Engineer: The target is the ParE toxin of the parDE type II toxin-antitoxin system from Bacillota: MRIEISRQAEKDLAKIEMPIRKRIIKELLDLENSLAGKDIKKLKGEIDRWRLRVGDYHIIMTIDQDKVIILVLHIGHRREIYR

The starting nanobody, numbered sequentially, is: QVQLVESGGGLVQAGGTLKLSCAASGSISSMERLAWYRQAPGKQRELVASIFDGGRTNYADSVKGRFTISKDNAENTLYLRMNSLKPEDTAVYYCKADEVINGRVVPYWGQGTQVTVSS

Predicted structure:
């Protein structure tokens, strides 16, 4: 898999404190090797939307199996109301 | 800003060994992750091996036990030692570095080096 980070996700990452931001980025880069053992769930009611959990943060992404690409759409704290 | 140049590719018989090098024009010690990718004709580019700034490594299943990724921060060079080469390892091998700047992941790619494994 190749990982691509959207402009919105980059803005989201810049707002997250450095120790957690670094952990999230390492987990995203690690997805290129394998999805195994990652806390990933498909979101209900949306086409091709997946949620990766890293600590208290949810990473919303698309997974294109044909192009072998993961696109990170946005990142937010799990306690915030969002889709 | 950072240029990556691969070397060490070539023609080798099946079962043989090659060592690829990737020389960086800048410091690799600041890179979050360094990696080798490969692309065979008619196939998509795939991750072969990666090494993180803390030293943790990952390998594609197809190369585990045969390939070893390593780096030398003092020489600003990434390596891939390839043992027990198979014809299916034939590909252009690319070096990649991922630098993190203020939450942004900035990728750098080399131009590639050809590896051809004859049966």
């Amino acid at each position: 898999m190749r990982i691509e980070i959207s402009r919105q996700a980059e803005k989201d990452l810049a707002k997250i404190e450095m120790p957690i931001r670094k952990r999230i980025i390492k987990e995203l880069l690690d997805l290129e090797n394998s999805l195994a053992g990652k806390d990933i769930k498909k979101l209900k009611g949306e086409i091709d939307r997946w949620r990766l959990r890293v600590g208290d943060y949810h990473i919303i992404m698309t997974i294109d199996q044909d192009k072998v690409i993961i696109l990170v759409l946005h990142i937010g704290h799990r306690r915030e109301i969002y889709r | 800003q950072v240029q990556l140049v691969e070397s060490g590719g070539g023609l080798v018989q099946a079962g043989g060994t090659l060592k690829l090098s990737c020389a960086a024009s800048g410091s690799i010690s600041s890179m979050e992750r360094l990696a080798w990718y490969r692309q065979a004709p008619g196939k998509q580019r795939e991750l072969v091996a990666s090494i993180f700034d803390g030293g943790r490594t990952n390998y594609a299943d197809s190369v585990k036990g045969r390939f070893t990724i390593s780096k030398d921060n003092a020489e600003n060079t990434l390596y891939l030692r390839m043992n027990s080469l198979k014809p299916e390892d034939t590909a252009v091998y690319y070096c990649k570095a991922d630098e993190v700047i203020n939450g942004r992941v900035v990728p750098y790619w080399g131009q590639g080096t050809q590896v051809t494994v004859s049966s």

Analyst: All structures here are predicted, and the binding changes are computed from them, not measured.

Engineer: What does Gly103Asp do in the nanobody's CDR3?

Analyst: It ranks far lower, with no reliable placement on the target. Gly103 lies lightly against target Glu10, Leu13, Arg21 and Ile25, where a carboxylate may be hard to bury. The starting sequence remains the working design.

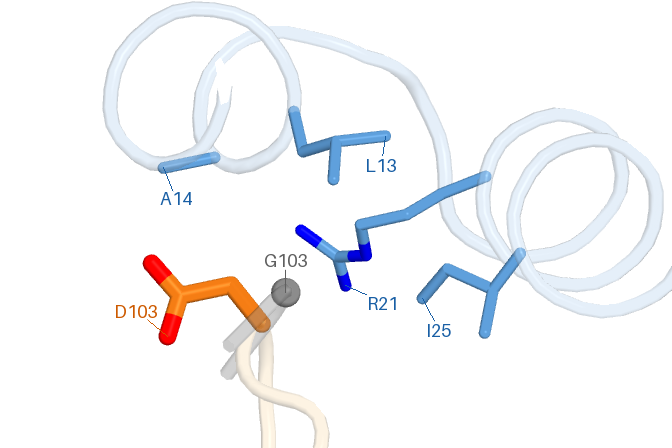
Gly103Asp beside target Leu13, Ala14, Arg21 and Ile25, with old side chains gray, new ones orange and target residues blue. Here and below, any dashes link polar atoms that lie close in one sampled model; the discussion ignores those that don't recur across predictions.

Engineer: And Arg56His in CDR2?

Analyst: This mutant ranks higher and becomes the working design. Arg56 forms a salt bridge with target Asp30, whereas histidine only grazes Asp30 and Lys26. Binder Glu32 and Asp53 also lose their hold on Lys26, so the contacts don't explain the gain.

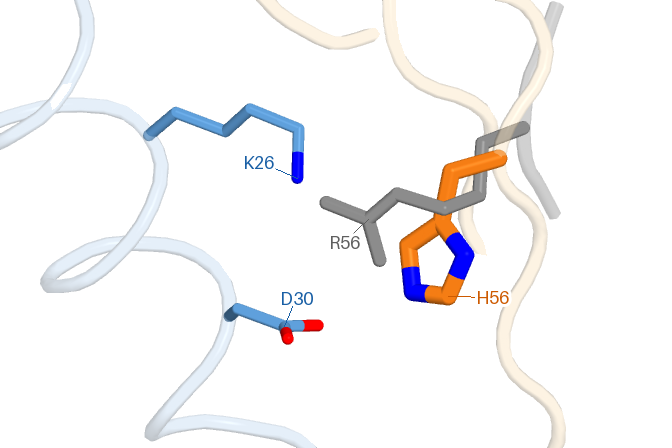
Arg56His beside target Lys26 and Asp30.

Engineer: What about Tyr59Leu in CDR2, with Asp98Asn and Gly103Pro in CDR3?

Analyst: The combination is inferior by the score and is dropped. Position 59 still just brushes target Asn33, Asn98 sits closer against target Leu29, and Pro103 rests on target Glu10 and Ala14. Contacts also appear elsewhere, leaving the decline unexplained.

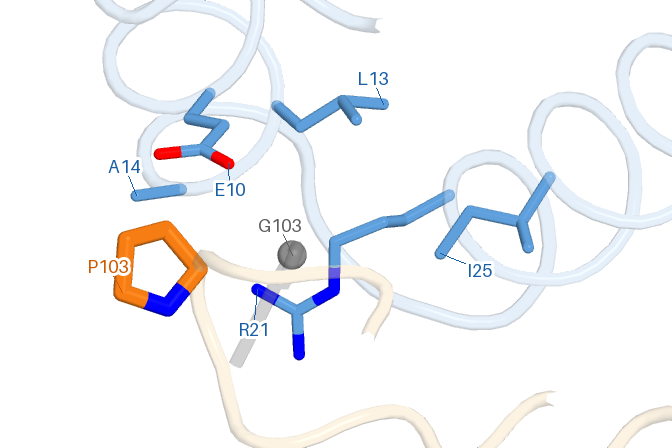
Gly103Pro beside target Glu10, Leu13, Ala14, Arg21 and Ile25.

Engineer: Suppose we combine Asn58His, Gly103Val and Arg104Asn?

Analyst: That ranks far below the working design, and its binding geometry is uncertain. Asn58 in CDR2 normally hydrogen-bonds to target Asp30, and Arg104 leans on target Glu10. Disturbing either could matter, as could branching at 103.

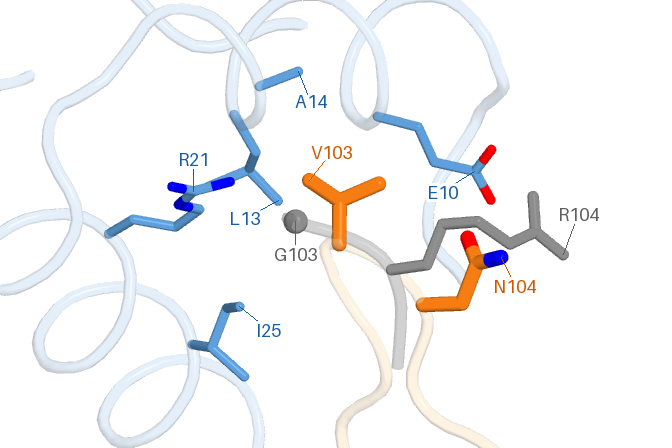
Gly103Val and Arg104Asn beside target Glu10, Leu13, Ala14, Arg21 and Ile25.

Engineer: How does Asp98Tyr fare?

Analyst: It is greatly inferior by the score, with no trustworthy complex. Asp98 only skims target Leu29, but the space there may not accommodate an aromatic ring.

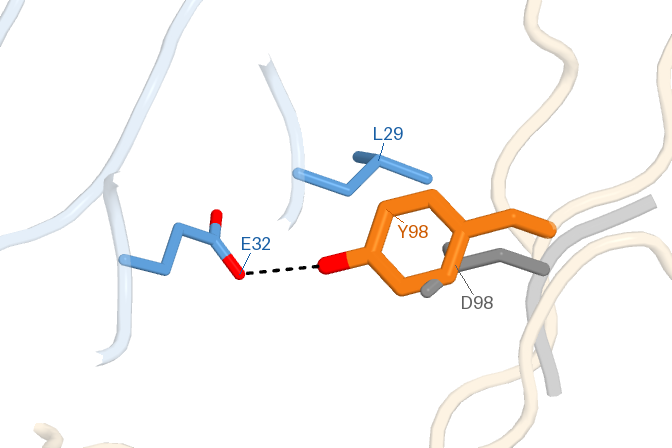
Asp98Tyr beside target Leu29 and Glu32.

Engineer: And Arg33Pro with Asp98Ser and Asn102Gln?

Analyst: This mutant ranks far lower and cannot be placed with confidence. Arg33 in CDR1 covers target Leu29 and pairs with target Glu32. Proline removes that charge and constrains the backbone, a plausible cause, though the CDR3 replacements may contribute.

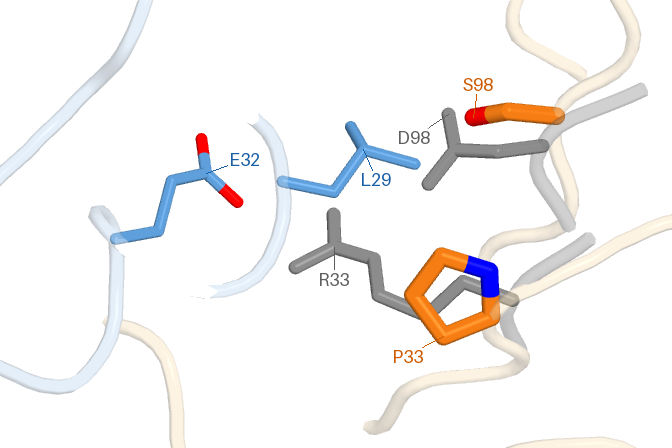
Arg33Pro and Asp98Ser overlaid on the working design's pose, beside target Leu29 and Glu32.

Engineer: What happens with Phe52Trp in CDR2?

Analyst: It falls far below the working design, without a dependable binding mode. Phe52 lies across the target's helical Lys26, Leu29 and Asp30. The larger indole may not fit with its present neighbors.

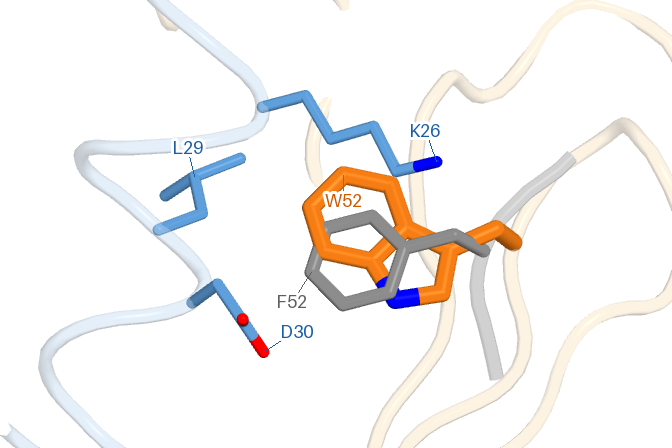
Phe52Trp beside target Lys26, Leu29 and Asp30.

Engineer: How about Glu32Asp, Gly103Gln and Arg104Ser?

Analyst: The set is much inferior by the score, and its placement is unresolved. Binder Glu32 in CDR1 pairs with target Lys22, which a shorter acid may miss. Glutamine could also crowd position 103, and serine gives up arginine's reach toward target Glu10.

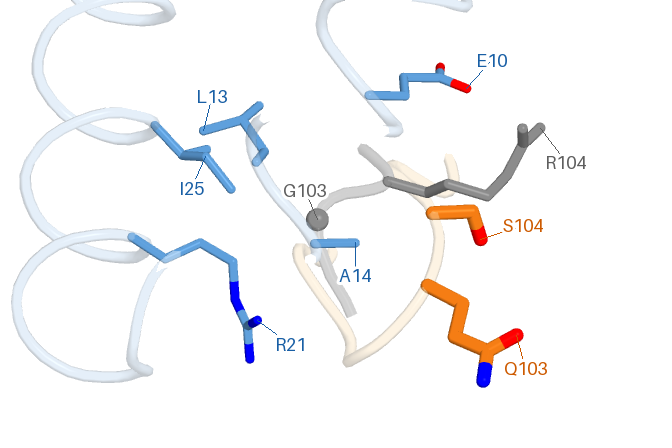
Gly103Gln and Arg104Ser overlaid on the working design's pose, beside target Glu10, Leu13, Ala14, Arg21 and Ile25.

Engineer: What do Arg33Lys, Phe52Trp and Gly103Ala do together?

Analyst: They rank higher, and all enter the working design. Lys33 keeps the salt bridge to target Glu32 and hydrogen-bonds to target Asn33 and the Leu29 backbone. Trp52 covers Leu29 and Asp30, while Ala103's methyl nestles against target Leu13 and Ala14. Binder Glu32 gains a salt bridge to target Lys26, although Asn58 loses its bond to Asp30. Since tryptophan alone ranks far lower, its effect evidently depends on context; perhaps the slimmer lysine makes room.

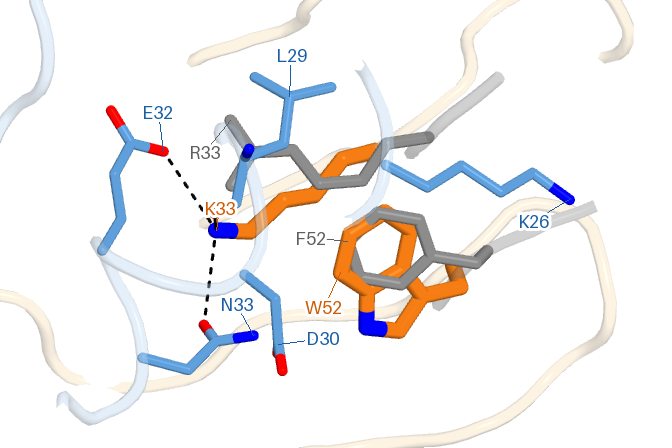
Phe52Trp and Arg33Lys beside target Lys26, Leu29, Asp30, Glu32 and Asn33.

Engineer: From there, what about Glu32Asp, Trp52Arg and Lys96Ser?

Analyst: The ranking is far lower, with no credible complex. Binder Glu32 pairs with target Lys22 and Lys26, and Lys96 in CDR3 with target Glu32. This mutant shortens the acid, removes the base and takes the ring off target Leu29, so the cause can't be isolated.

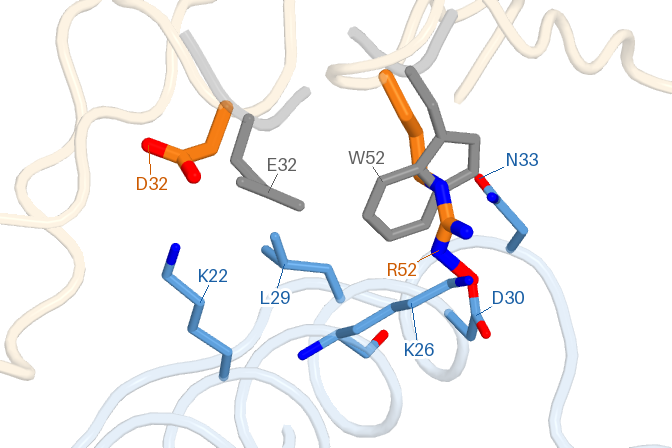
Trp52Arg and Glu32Asp beside target Lys22, Lys26, Leu29, Asp30 and Asn33.

Engineer: And Glu32Tyr, Trp52Asn and Lys96His?

Analyst: These too are far inferior by the score, and the arrangement is uncertain. Tyrosine and mostly neutral histidine are poor substitutes in salt bridges, and asparagine offers target Leu29 little nonpolar surface. Any of these could contribute.

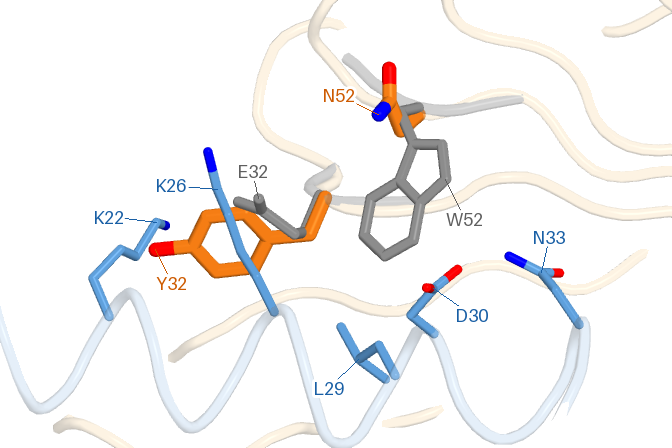
Glu32Tyr and Trp52Asn overlaid on the working design's pose, beside target Lys22, Lys26, Leu29, Asp30 and Asn33.

Engineer: What does Asn58Gln do?

Analyst: It proves superior by the score and is kept. Asn58 contacts target Asn33, whereas glutamine stays against Asn33 and restores the hydrogen bond to target Asp30. The extra methylene probably supplies the necessary reach.

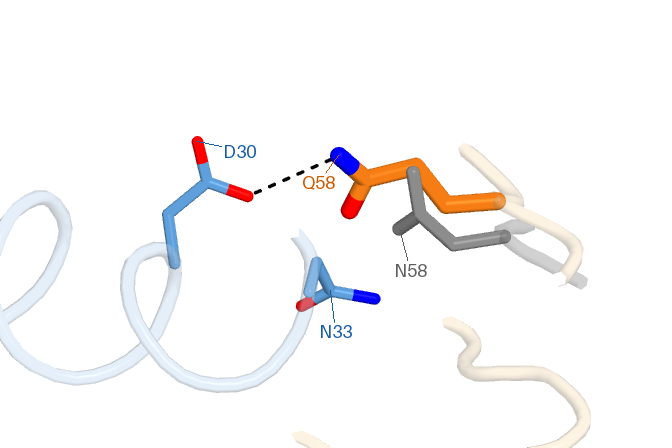
Asn58Gln beside target Asp30 and Asn33.

Engineer: And Ala103Asn?

Analyst: It ranks lower, so alanine stays. Asparagine keeps the contacts with target Leu13 and Ala14 and adds a hydrogen bond to the target's Glu10 backbone. However, Lys33 loses packing against target Leu29, and Trp52 against target Lys26. The larger polar group may shift the nanobody slightly.

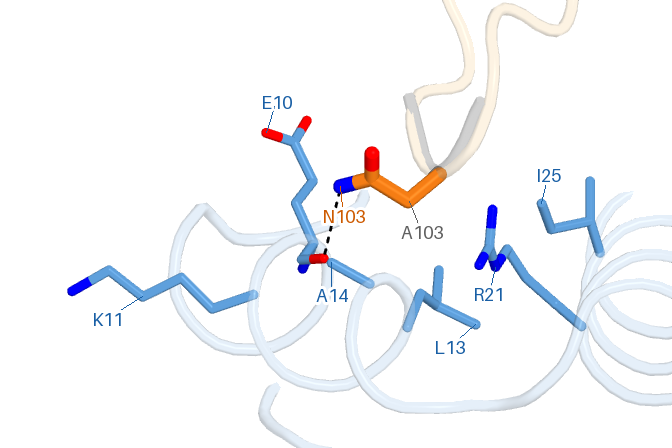
Ala103Asn beside target Glu10, Lys11, Leu13, Ala14, Arg21 and Ile25.

Engineer: How does Pro107Phe in CDR3 compare?

Analyst: This mutant ranks higher and takes over as the working design. Proline has no consistent target contact, while phenylalanine reaches Ile3 on a target strand and Leu29 on the helix. Covering those hydrophobic residues likely helps. Ala103 also gains contact with target Arg21, and Arg104 with target Glu10.

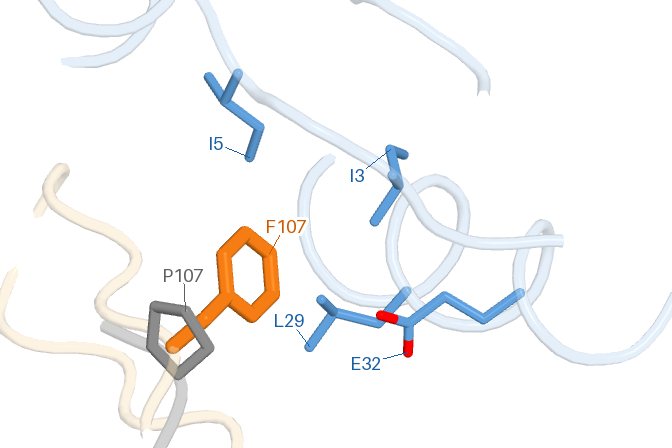
Pro107Phe beside target Ile3, Ile5, Leu29 and Glu32.

Engineer: What if His56Arg restores the original residue?

Analyst: The two rank about level, and histidine stays. It now makes no lasting target contact, and arginine merely brushes target Asp30 without its former salt bridge. The position seems peripheral in this setting.

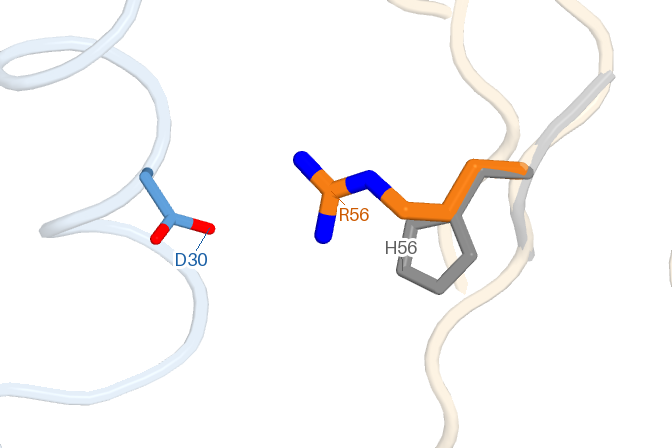
His56Arg beside target Asp30.

Engineer: And Asp98Ile?

Analyst: The ranking is essentially unchanged, so aspartate is retained. Both residues lie against target Leu29. Isoleucine removes a negative charge near target Glu32, and framework Tyr37 and Leu47 gain contacts with that glutamate, yet no net benefit appears.

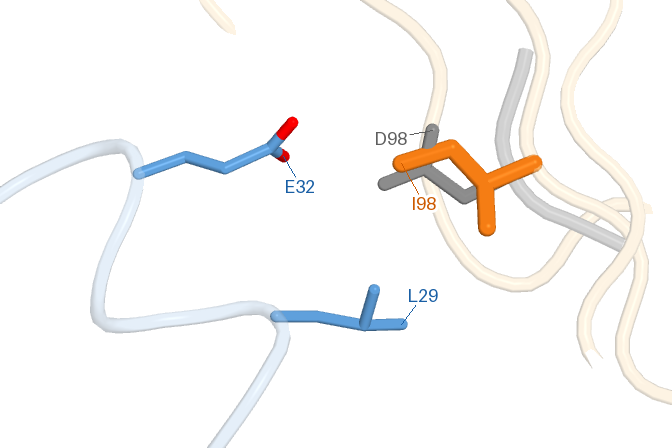
Asp98Ile beside target Leu29 and Glu32.

Engineer: What about Lys33Asn, Asp98Ser and Asn102Gln?

Analyst: The mutant is inferior by the score and is set aside. Asparagine at binder position 33 loses lysine's bonds to target Leu29, Glu32 and Asn33. Ser98 still meets Leu29, and Gln102 grazes target Arg21 and Ile25 as before. Losing the lysine is the likeliest cause, though Arg104's salt bridge to target Glu10 also disappears.

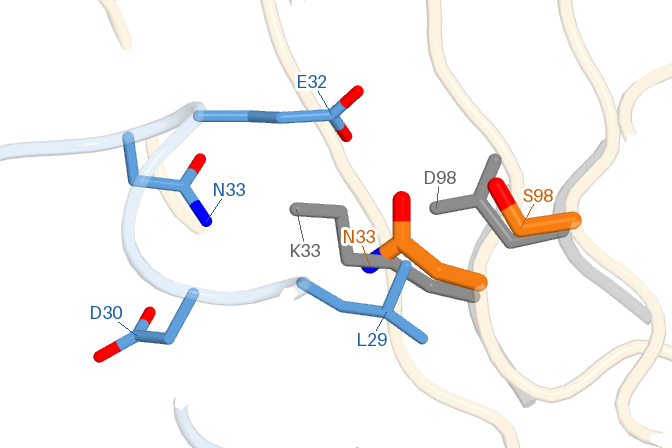
Lys33Asn and Asp98Ser beside target Leu29, Asp30, Glu32 and Asn33.

Engineer: Which design comes out best overall?

Analyst: The one carrying Arg33Lys, Phe52Trp, Arg56His, Asn58Gln, Gly103Ala and Pro107Phe. It ranks far higher than the start, with a confidently predicted interface: QVQLVESGGGLVQAGGTLKLSCAASGSISSMEKLAWYRQAPGKQRELVASIWDGGHTQYADSVKGRFTISKDNAENTLYLRMNSLKPEDTAVYYCKADEVINARVVFYWGQGTQVTVSS

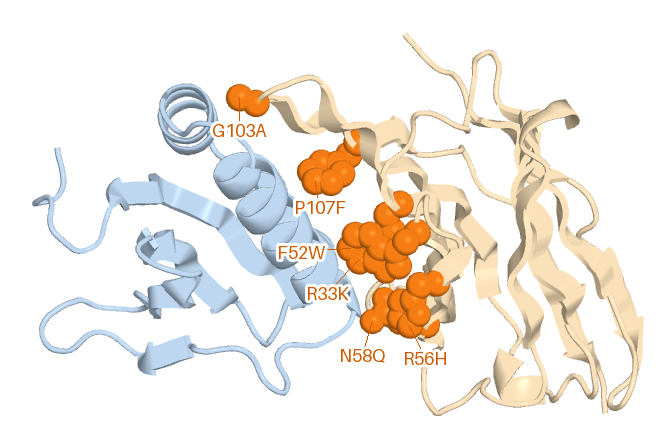
The final complex, with the target pale blue, the binder pale orange and side chains that differ from the start as orange spheres.

Engineer: So what does this target want from a binder?

Analyst: The predictions favor nonpolar cover over its hydrophobic residues. Aromatics at binder positions 52 and 107 meet target Leu29, with Phe107 also reaching Ile3, while Val100 and Val105 cover target Ile25 and Ile5. Position 103 suits a small alanine against target Leu13 and Ala14.

Around these, the predictions favor complementary polar groups with enough reach: binder Glu32 for target Lys26, Lys33 and Lys96 for target Glu32, Arg104 for target Glu10, and Gln58 for target Asp30 and Asn33. The case for those charges rests on contacts and combined replacements, so it is less certain.

They disfavor aspartate or asparagine at 103, tyrosine at 98, and tryptophan at 52 without its accompanying replacements. Mutants that strip the charge pairs or remove the ring at 52 also rank lower.